User: The target is the ATP synthase epsilon chain from Mollicutes, and its binding site poses a mixed chemical problem. Greasy side chains sit among threonines, lysines and acids, so a binder has to cover oily surface while also matching charges and hydrogen bonds. These are the sequences I'm starting from.
Target, ATP synthase epsilon chain: MSIKLKIVTPNGIFIDSKEVEIINVKTIDGDMGILKNMAPFTTALKISQLNFRTNTKTTYLHINGGIMEVTQQECKIITEGLNLVDQHGNILSTPDKFE
Starting antibody Fv, VH (HC) then VL (LC): VH: EVQLVESGGGLVQPGRSLRLSCAASGFTFSNKVMHWVRQAPGKGLEWVSGINVDGSVIDYADSVKGRFTISRDNAKNSLYLQMNSLRAEDTALYYCAKSTIPYGYPGLVMGYWGQGTLVTVSS VL: DIQMTQSPSSLSASVGDRVTITCRASQSVDDDLNWFQHKPGKAPKLLIYGATKRFSGVPSRFSGSGSGTDFTLTISSLQPEDFATYYCQQSHDDRRFTFGQGTKLEIK

Predicted complex (target, then binder):
């Protein structure tokens, strides 16, 4: 029961295609959990912390806003920038290039 | 070109202290997670410690916790390892390593390493 | 900590051989499994990240497979420069990384 996650930044693709169980985001229309087989929609994301979860761990990001497009099989986020953070918001890494 | 140059290794007696340095160039040091990894003679690689961009998140291997302190000076592009209460089992080649986030993969990997500095703890 | 166990501890092979090295994690690490090559007197070199992805500049004869707890590094046609010790490493624990004990590959 997973949806493919793609996250794109001006510095490149942070996530190309990662199967995740849920993506928890804060949107201009409220907080949401994104799952497989939701009705397609597009919304704007707040400057905020988001997370995504596999069955083994949760990954946390601070995201500098963006646009999220959800289809039944894929969640695509385009953002101005992000930091990899821990669950408390401490910055683990601020990527400036992907290799 | 990413370069990591370790220094400060040498021969020391057990119970003494030593400070290792790693000079970084060719990348933005201040926004990268950095690590120390060591290899004892005849043994494999052992992760020793890691530090996030501003030092607010620091972790140590259990074998060195309480004796070693990792730190960084982002103005000098330098990573440090203060090693106190040294033991014979701390004898190793110590590497500085830089994490990277690879294309399309949301994880930290140790993509670049220095050549290491040798620490020998012996009577 | 997540324990990483490699097999075999050492092996000998001839140029041109297909070589496989396995790595087992004590708990699931999803695809957060990396492979390193380490030659005497040199810095360790990242080969494979995310279980299957080749790092920049790594020859196509190196490939990785597996997910969860069981992983394999394959060298499809062994070359003389592949004499080295190979390590797996989990990066699933974002703060505490662990290496396997290493597999020494000798070329006959």
């Amino acid at each position: 029961m997973s949806i493919k996650l793609k996250i794109v930044t001006p510095n490149g693709i942070f996530i190309d295609s990662k199967e995740v169980e849920i993506i928890n985001v804060k949107t201009i229309d409220g907080d949401m959990g994104i799952l497989k087989n939701m009705a397609p929609f597009t919304t704007a994301l707040k400057i905020s912390q988001l997370n995504f979860r596999t069955n083994t761990k949760t990954t946390y990001l601070h995201i500098n806003g963006g646009i999220m497009e959800v289809t039944q099989q894929e969640c695509k986020i385009i953002t101005e920038g992000l930091n990899l953070v821990d669950q408390h918001g401490n910055i683990l890494s601020t990527p400036d290039k992907f290799e | 070109e990413v370069q990591l140059v370790e220094s400060g290794g040498g021969l020391v007696q057990p119970g003494r202290s030593l400070r290792l340095s790693c000079a970084a160039s060719g990348f933005t040091f201040s926004n990268k997670v950095m690590h120390w990894v060591r290899q004892a003679p005849g043994k494999g690689l052992e992760w020793v410690s890691g530090i996030n961009v501003d030092g607010s998140v620091i972790d140590y291997a259990d074998s060195v916790k309480g004796r070693f302190t990792i730190s960084r000076d982002n103005a000098k592009n330098s990573l440090y390892l203060q090693m106190n209460s040294l033991r014979a089992e701390d004898t190793a080649l110590y590497y500085c390593a830089k994490s990277t986030i690879p294309y399309g993969y949301p994880g930290l990997v140790m993509g670049y390493w220095g050549q290491g500095t040798l620490v020998t703890v012996s009577s | 900590d997540i324990q990483m166990t490699q097999s075999p501890s050492s092996l000998s092979a001839s140029v041109g051989d297909r070589v496989t090295i396995t790595c087992r994690a004590s708990q699931s690490v999803d695809d957060d499994l990396n492979w390193f090559q380490h030659k005497p007197g040199k810095a360790p070199k990242l080969l494979i990240y995310g279980a299957t992805k080749r790092f920049s500049g790594v020859p196509s004869r190196f490939s990785g497979s597996g997910s969860g707890t069981d992983f394999t590094l394959t060298i499809s046609s062994l070359q003389p420069e592949d004499f080295a010790t190979y390590y797996c490493q989990q990066s699933h624990d974002d703060r505490r990384f662990t290496f396997g004990q290493g597999t020494k590959l000798e070329i006959k």
How does the starting antibody meet that surface?

Model: Structures and outcomes here all come from a structure prediction model; no assay has measured binding. Residues are numbered sequentially along each chain. In the starting model, HC covers target Phe14, Leu84 and Leu92 and pairs HC Lys32 with target Asp96. LC brings acids to target Lys18 and Lys57. Each mutant below is compared with the working design, the best so far.

User: Take HC Asn52 to Phe in CDR-H2 with HC Tyr103 to Arg in CDR-H3. What happens?

Model: The mutant scores far below the working design, which stays as it is. The Asn52 side chain hydrogen-bonds to the backbone of target Ile91 and packs against target Leu92; Phe52 keeps only the packing. Tyr103 rests on target Ile13, whereas Arg103 makes only slight contact there and with target Glu99. A likely factor is that phenylalanine's side chain cannot replace asparagine's hydrogen bond, but the two swaps are not separated.

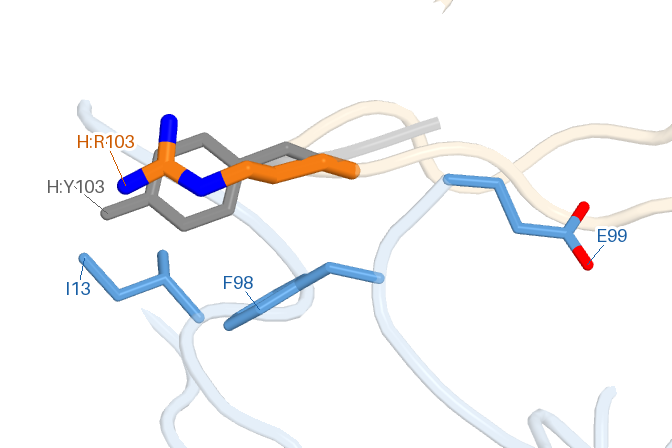
HC Tyr103 to Arg near target Ile13, Phe98 and Glu99, with the old side chain gray, the new one orange and the target's residues blue. Throughout, dashed lines are the polar contacts of just the one model drawn; the discussion ignores those that don't recur across predictions.

User: Next, HC Val33 to Tyr in CDR-H1 and HC Pro102 to Leu in CDR-H3?

Model: Predicted binding is stronger, so both swaps enter the working design. Val33 packs on target Leu92. Tyr33 does too, and its backbone gains a hydrogen bond to target Ser93. Leu102 lies lightly against target Phe14 and Phe98, where Pro102 grazes only Phe98. The larger aromatic ring may suit the greasy Leu92 better, though the pair shares the credit. The gain comes despite a lost salt bridge between LC Asp94 and target Lys57.

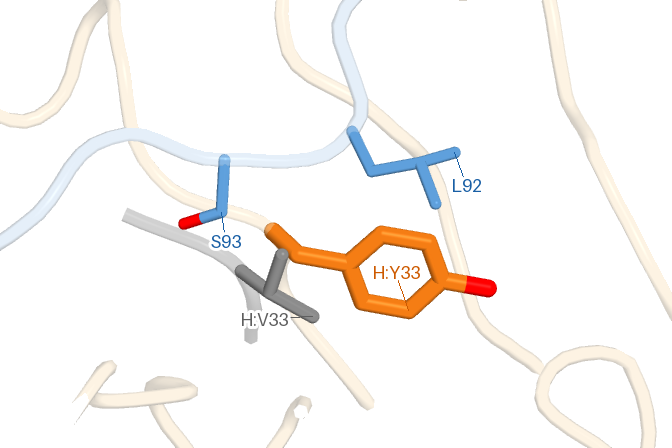
HC Val33 to Tyr beside target Leu92 and Ser93.

User: What if HC Asn31 to Lys in CDR-H1 is joined by HC Leu108 to Lys in CDR-H3?

Model: Together they bring a large predicted loss, and the working design is unchanged. Asn31 hydrogen-bonds to target Thr94 through both backbone and side chain and packs on it, while Leu108 packs on target Leu84. The mutant's placement is too uncertain to read new contacts. Putting a charged lysine where leucine meets greasy Leu84 is a plausible cost, but neither swap is tested alone.

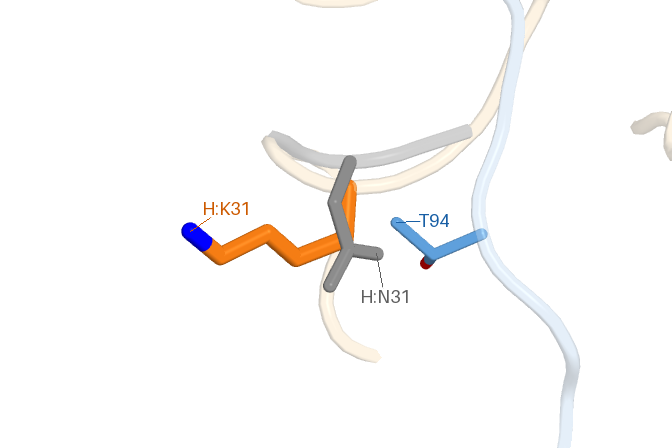
HC Asn31 to Lys by target Thr94, with the variant laid onto the earlier design's pose.

User: Now four swaps, all in HC: Tyr33 to Ile, Thr100 to His, Gly104 to Arg and Pro106 to Tyr?

Model: This mutant is computed to be strongly unfavorable and is set aside. Ile33 still packs on target Leu92 but loses the backbone hydrogen bond to target Ser93. Thr100's light touch on target Asp96 disappears with His100. Arg104 gains a salt bridge with target Asp16, and Tyr106 covers the same residues as Pro106, including target Phe14 and Phe52. These contacts don't explain so large a loss, and the four swaps can't be ranked against each other.

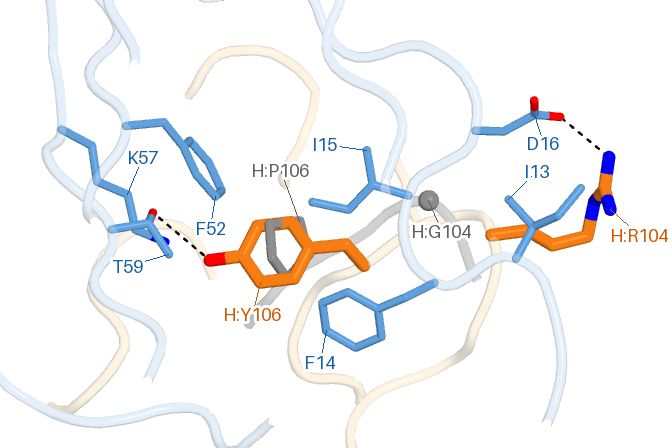
HC Pro106 to Tyr and HC Gly104 to Arg around target Ile13, Phe14, Ile15, Asp16, Phe52, Lys57 and Thr59.

User: How about HC Lys32 to Glu in CDR-H1 together with HC Leu108 to Asn?

Model: The pair is expected to hurt badly, so the working design stands. Lys32 forms a salt bridge with target Asp96 and a hydrogen bond to target Thr94. Glu32 instead sets a second negative charge near Asp96, though it does bond to target Ser93. Asn108 only grazes target Leu84, which Leu108 packs on. Charge repulsion probably contributes, but the lost greasy contact could too.

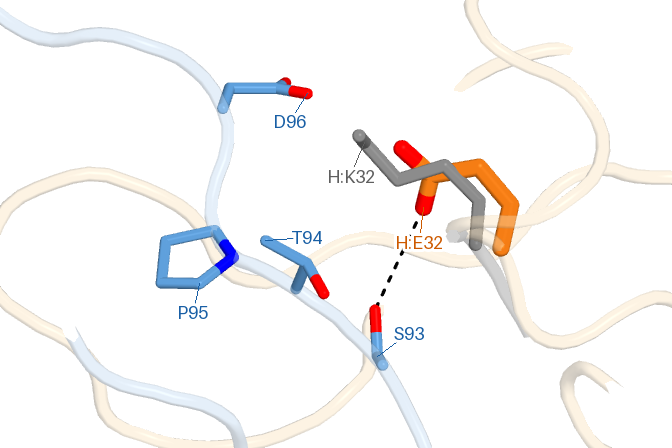
HC Lys32 to Glu near target Ser93, Thr94, Pro95 and Asp96.

User: And HC Pro106 to Gly with LC His92 to Phe, in CDR-L3?

Model: The mutant scores level with the working design, which is kept. Pro106 packs on target Phe14, Ile15, Lys18, Phe52 and Thr59; Gly106, with no side chain to offer, just brushes Phe14 and Ile15. Phe92 still packs on target Lys57 and adds a backbone hydrogen bond to it. HC Tyr103 also picks up packing on target Asn11, Phe14 and Pro95. These gains may offset the loss at position 106.

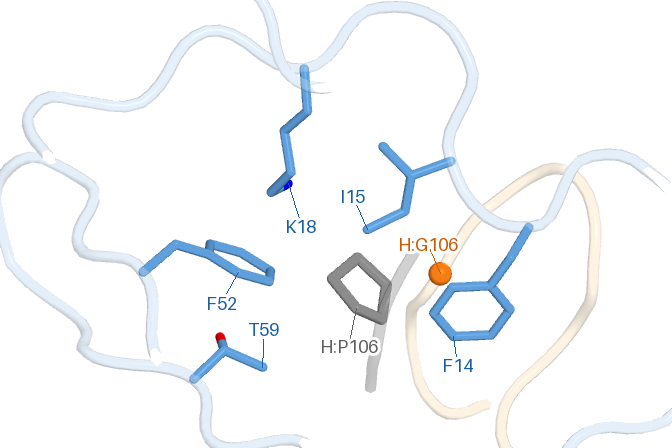
HC Pro106 to Gly beside target Phe14, Ile15, Lys18, Phe52 and Thr59.

User: Suppose HC Leu108 to Val comes with LC Asp31 to Asn in CDR-L1?

Model: Predicted binding is weaker, and neither swap is carried forward. Leu108 packs on target Leu84, but the smaller Val108 scarcely reaches it, a likely contributor to the loss. LC residue 31 lies only lightly against target Lys18 in both models, though the swap removes a negative charge there. HC Tyr103 gains packing on target Asn11, Gly12 and Phe14, evidently without making up the difference.

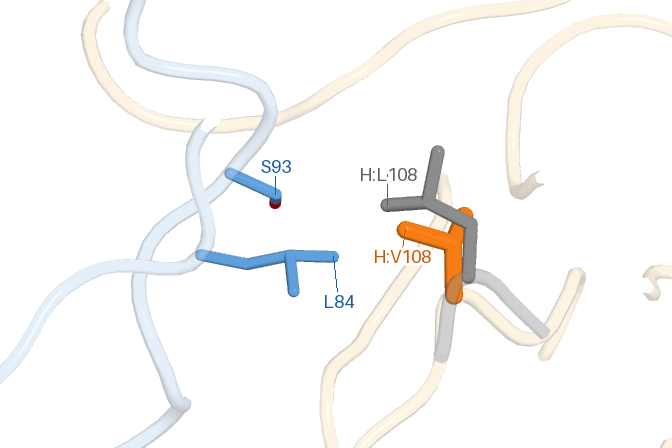
HC Leu108 to Val near target Leu84 and Ser93.

User: HC Asn31 to Thr and HC Asn52 to Ile?

Model: A large predicted loss again leaves the working design in place. Thr31 keeps the packing on target Thr94 but none of Asn31's hydrogen bonds to it. Ile52 packs on target Asn90 and Leu92, yet gives up the side-chain bond to the backbone of target Ile91. Isoleucine's side chain is nonpolar and cannot make that bond, which fits the result. New hydrogen bonds from HC Lys32 and Thr100 don't rescue the pair.

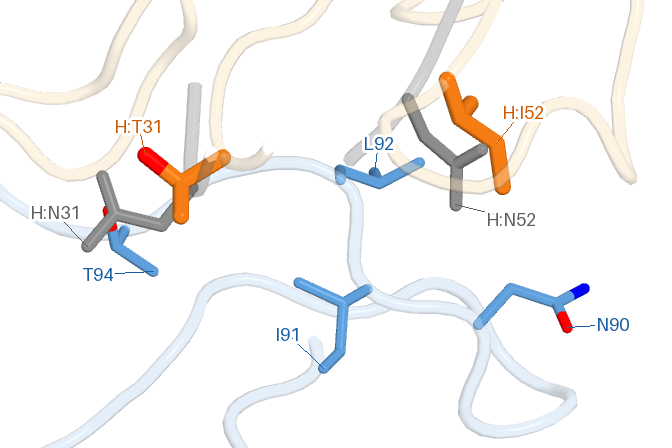
HC Asn52 to Ile and HC Asn31 to Thr around target Asn90, Ile91, Leu92 and Thr94.

User: Then HC Asn31 to Ser, HC Ile101 to Phe in CDR-H3, LC Asp31 to Lys and LC Asp32 to Ser?

Model: The mutant falls far below the working design, so all four are dropped. Ile101 packs on target Phe14, Leu84, Ser93, Thr94 and Pro95, and LC Asp32 forms a salt bridge with target Lys57. No trustworthy placement emerges for the mutant, so its contacts can't be described. Serine cannot supply Asp32's charge, and LC Lys31 would face target Lys18 with the same charge. Both are plausible costs, with no way to divide the blame.

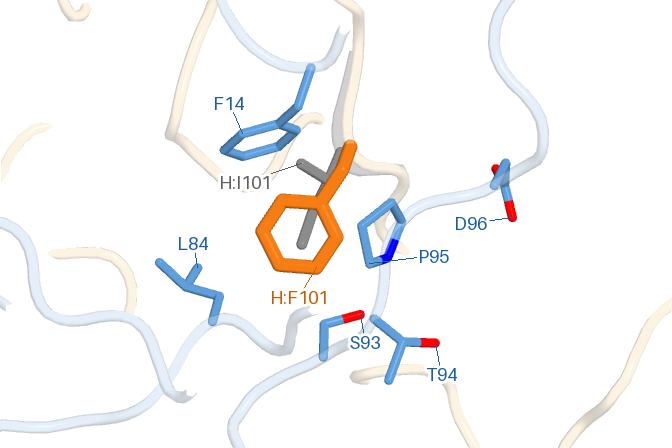
HC Ile101 to Phe near target Phe14, Leu84, Ser93, Thr94, Pro95 and Asp96, with the variant laid onto the earlier design's pose.

User: What do two histidines do, HC Tyr33 to His and LC Asp30 to His in CDR-L1?

Model: They are computed to be unfavorable, and the working design doesn't change. His33 still packs on target Leu92 and its side chain bonds to that residue's backbone, but the backbone bond to target Ser93 is gone. LC Asp30 lightly touches target Thr54, Asn55, Thr56 and Lys57; His30 packs on Thr54 alone. Losing a negative charge near Lys57 may matter, though the HC swap could be equally responsible.

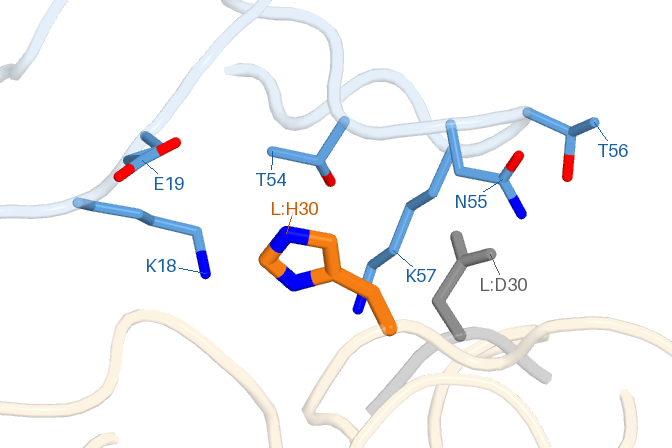
LC Asp30 to His by target Lys18, Glu19, Thr54, Asn55, Thr56 and Lys57.

User: Within CDR-H3, what about HC Thr100 to Pro and HC Leu102 to Ser?

Model: Predicted binding is much weaker, and the working design holds. Thr100 makes slight contact with target Asp96, and Pro100 makes none that lasts. Leu102 sits near target Phe14 and Phe98, while Ser102 shifts to a faint contact with Asp96. HC Ile101 also loses its packing on target Thr94 and Pro95. Serine is smaller and more polar than leucine, so it may suit the greasy patch less, but the pair is untested singly.

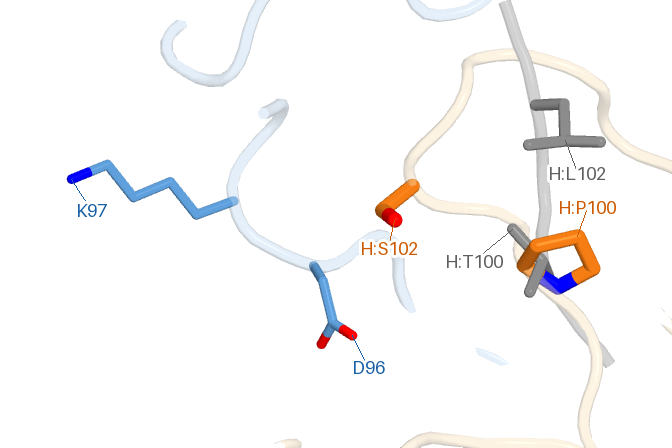
HC Leu102 to Ser and HC Thr100 to Pro near target Asp96 and Lys97, with the old binder laid onto the new pose.

User: Staying in that loop, HC Thr100 to Ser and HC Tyr103 to Lys?

Model: The pair is expected to help, and both swaps join the working design. Yet the contacts look thinner. Tyr103 packs on target Ile13 and Asp16 and hydrogen-bonds to Asp16, whereas Lys103 only skims target Ile13, Phe14, Phe98 and Glu99. Ser100 has no steady contact. Nothing in these contacts accounts for the gain, and it can't be assigned to either swap.

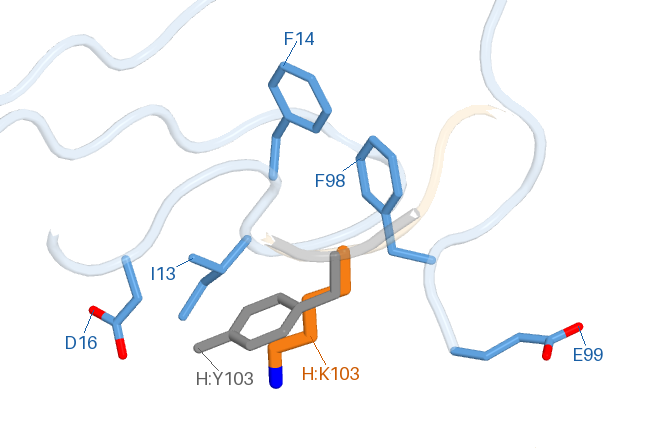
HC Tyr103 to Lys around target Ile13, Phe14, Asp16, Phe98 and Glu99.

User: Four more: HC Leu102 to Asn, HC Tyr105 to Trp, LC Ser28 to Asp and LC Asp30 to Asn?

Model: This mutant scores below the working design and goes no further. LC Asp30 hydrogen-bonds to target Thr54 and Thr56, but Asn30 only grazes Thr54 and Asn55. LC Asp28 gains a bond to Asn55. On HC, Asn102 and Trp105 each touch target Phe14 lightly, much as Leu102 and Tyr105 do. The weaker hold of the uncharged Asn30 may contribute, but four swaps move at once.

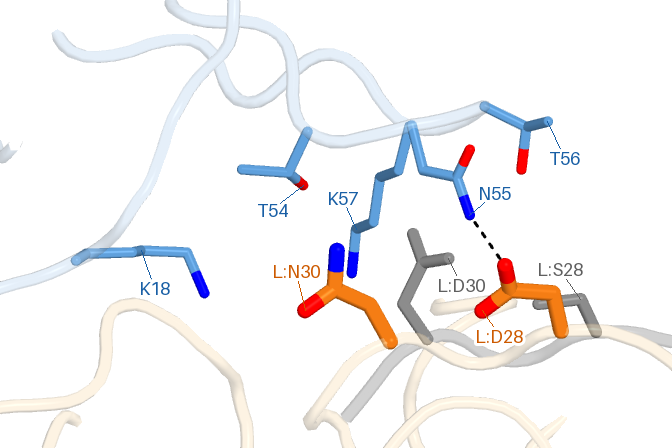
LC Asp30 to Asn and LC Ser28 to Asp near target Lys18, Thr54, Asn55, Thr56 and Lys57.

User: Try LC Asp30 to Thr with LC Asp94 to Glu in CDR-L3?

Model: There is a predicted loss, so the working design remains. Thr30 drops Asp30's hydrogen bonds to target Thr54 and Thr56, leaving glancing contact. Glu94 merely touches target Leu92, and Asp94 has no steady contact to lose. Threonine lacks aspartate's charge, which may weaken its grip here. HC also loses some packing on target Leu92 and Thr94, so position 30 need not be the whole story.

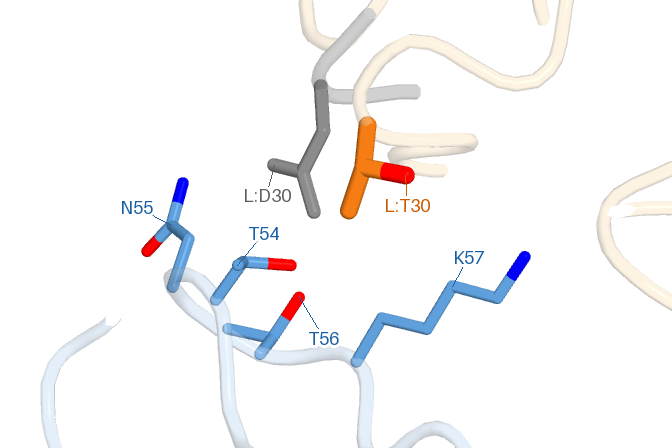
LC Asp30 to Thr beside target Thr54, Asn55, Thr56 and Lys57.

User: Now HC Ser99 to Ala, HC Gly104 to Asn, LC Asp30 to Glu and LC Arg54 to Leu?

Model: This combination is computed to be favorable, and all four swaps are carried forward. LC Glu30 keeps the bonds to target Thr54 and Thr56, adds others to the backbone of Asn55 and Thr56, and packs on Thr56. HC Asn104 packs on target Asp16 and its side chain bonds to that residue's backbone. Ala99 has only faint contacts, and LC residue 54 has no steady one before or after. Glutamate's extra length with the same charge may help, but the gain belongs to the group.

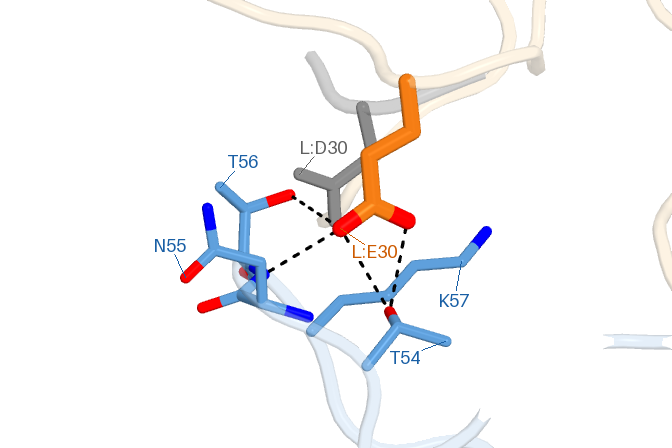
LC Asp30 to Glu near target Thr54, Asn55, Thr56 and Lys57.

User: What about HC Leu108 to Phe with LC Ser28 to Thr?

Model: Predicted binding is far weaker, and the working design is retained. On paper the contacts grow: Phe108 packs on target Leu84, Leu92 and Ser93, where Leu108 packs on Leu84 only, and LC Thr28 packs on target Thr56. The contacts therefore don't explain the drop. Phenylalanine's bulk may fit poorly here, but that is a guess.

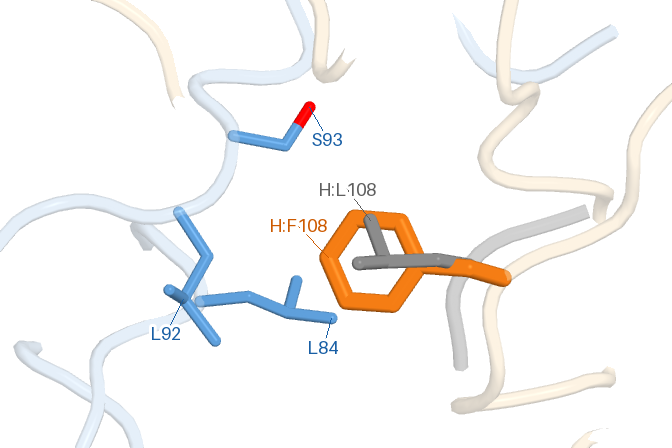
HC Leu108 to Phe by target Leu84, Leu92 and Ser93.

User: And HC Asn31 to Asp with HC Leu108 to Met?

Model: The outcome is essentially unchanged, so the working design is kept. Asp31 retains the backbone-to-backbone bond and the packing on target Thr94 but loses Asn31's other hydrogen bonds. Met108 packs on target Leu84, Leu92 and Ser93. Methionine is greasy like leucine, which may be why position 108 accepts it, and its wider contact may balance the loss at 31.

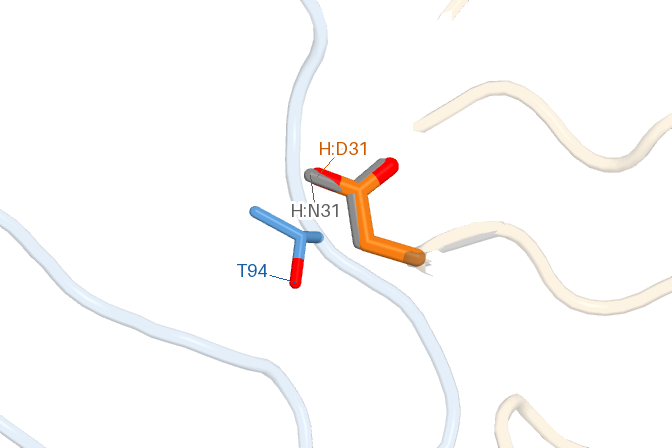
HC Asn31 to Asp beside target Thr94.

User: Which design comes out best?

Model: The working design carrying HC Val33 to Tyr, Ser99 to Ala, Thr100 to Ser, Pro102 to Leu, Tyr103 to Lys and Gly104 to Asn, plus LC Asp30 to Glu and Arg54 to Leu. It scores far above the start, with a confidently modelled interface, though whether it really binds is unknown.
Final design, VH then VL: VH: EVQLVESGGGLVQPGRSLRLSCAASGFTFSNKYMHWVRQAPGKGLEWVSGINVDGSVIDYADSVKGRFTISRDNAKNSLYLQMNSLRAEDTALYYCAKASILKNYPGLVMGYWGQGTLVTVSS VL: DIQMTQSPSSLSASVGDRVTITCRASQSVEDDLNWFQHKPGKAPKLLIYGATKLFSGVPSRFSGSGSGTDFTLTISSLQPEDFATYYCQQSHDDRRFTFGQGTKLEIK

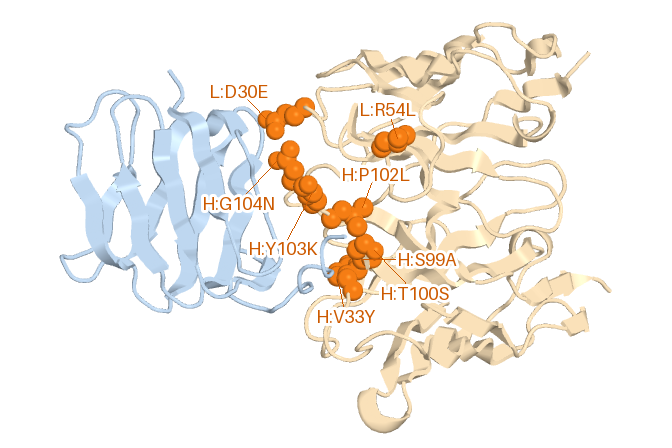
The whole final complex, target pale blue and binder pale orange, with the side chains that differ from the start as orange spheres.

User: So what does this target want from a binder?

Model: The predictions favor greasy side chains over its oily patches, with polar and charged ones placed at the edges. On HC, Tyr33 over target Leu92 does better than Val in a winning pair, while Ile and His appear only in losing groups. Leu108 suits target Leu84. Met is tolerated, but Lys, Asn, Val and Phe all sit in losing mutants, so avoid charge, polarity and a poor fit in size there. Ile101 makes broad greasy contact, and its one replacement, Phe, is tested only in a losing group.

For hydrogen bonds, keep HC Asn52 for the backbone of target Ile91; both nonpolar replacements fall in heavily losing pairs. HC Asn31 serves target Thr94, with Asp roughly equal in company with Met108. HC Asn104 is a promising partner for target Asp16.

For charge, the predictions favor HC Lys32 facing target Asp96, and an acid there looks risky. On LC, an acid at position 30 is preferred near target Thr54 and Thr56, with Glu in a winning group and His, Asn and Thr in losing ones. LC Asp31 and Asp32 match target Lys18 and Lys57, so keeping them acidic is sensible, though neither is tested alone. HC position 106 seems more forgiving, since Gly breaks even alongside LC Phe92. Most of these swaps are tested in company, so each preference is a lead to check singly, not a settled rule.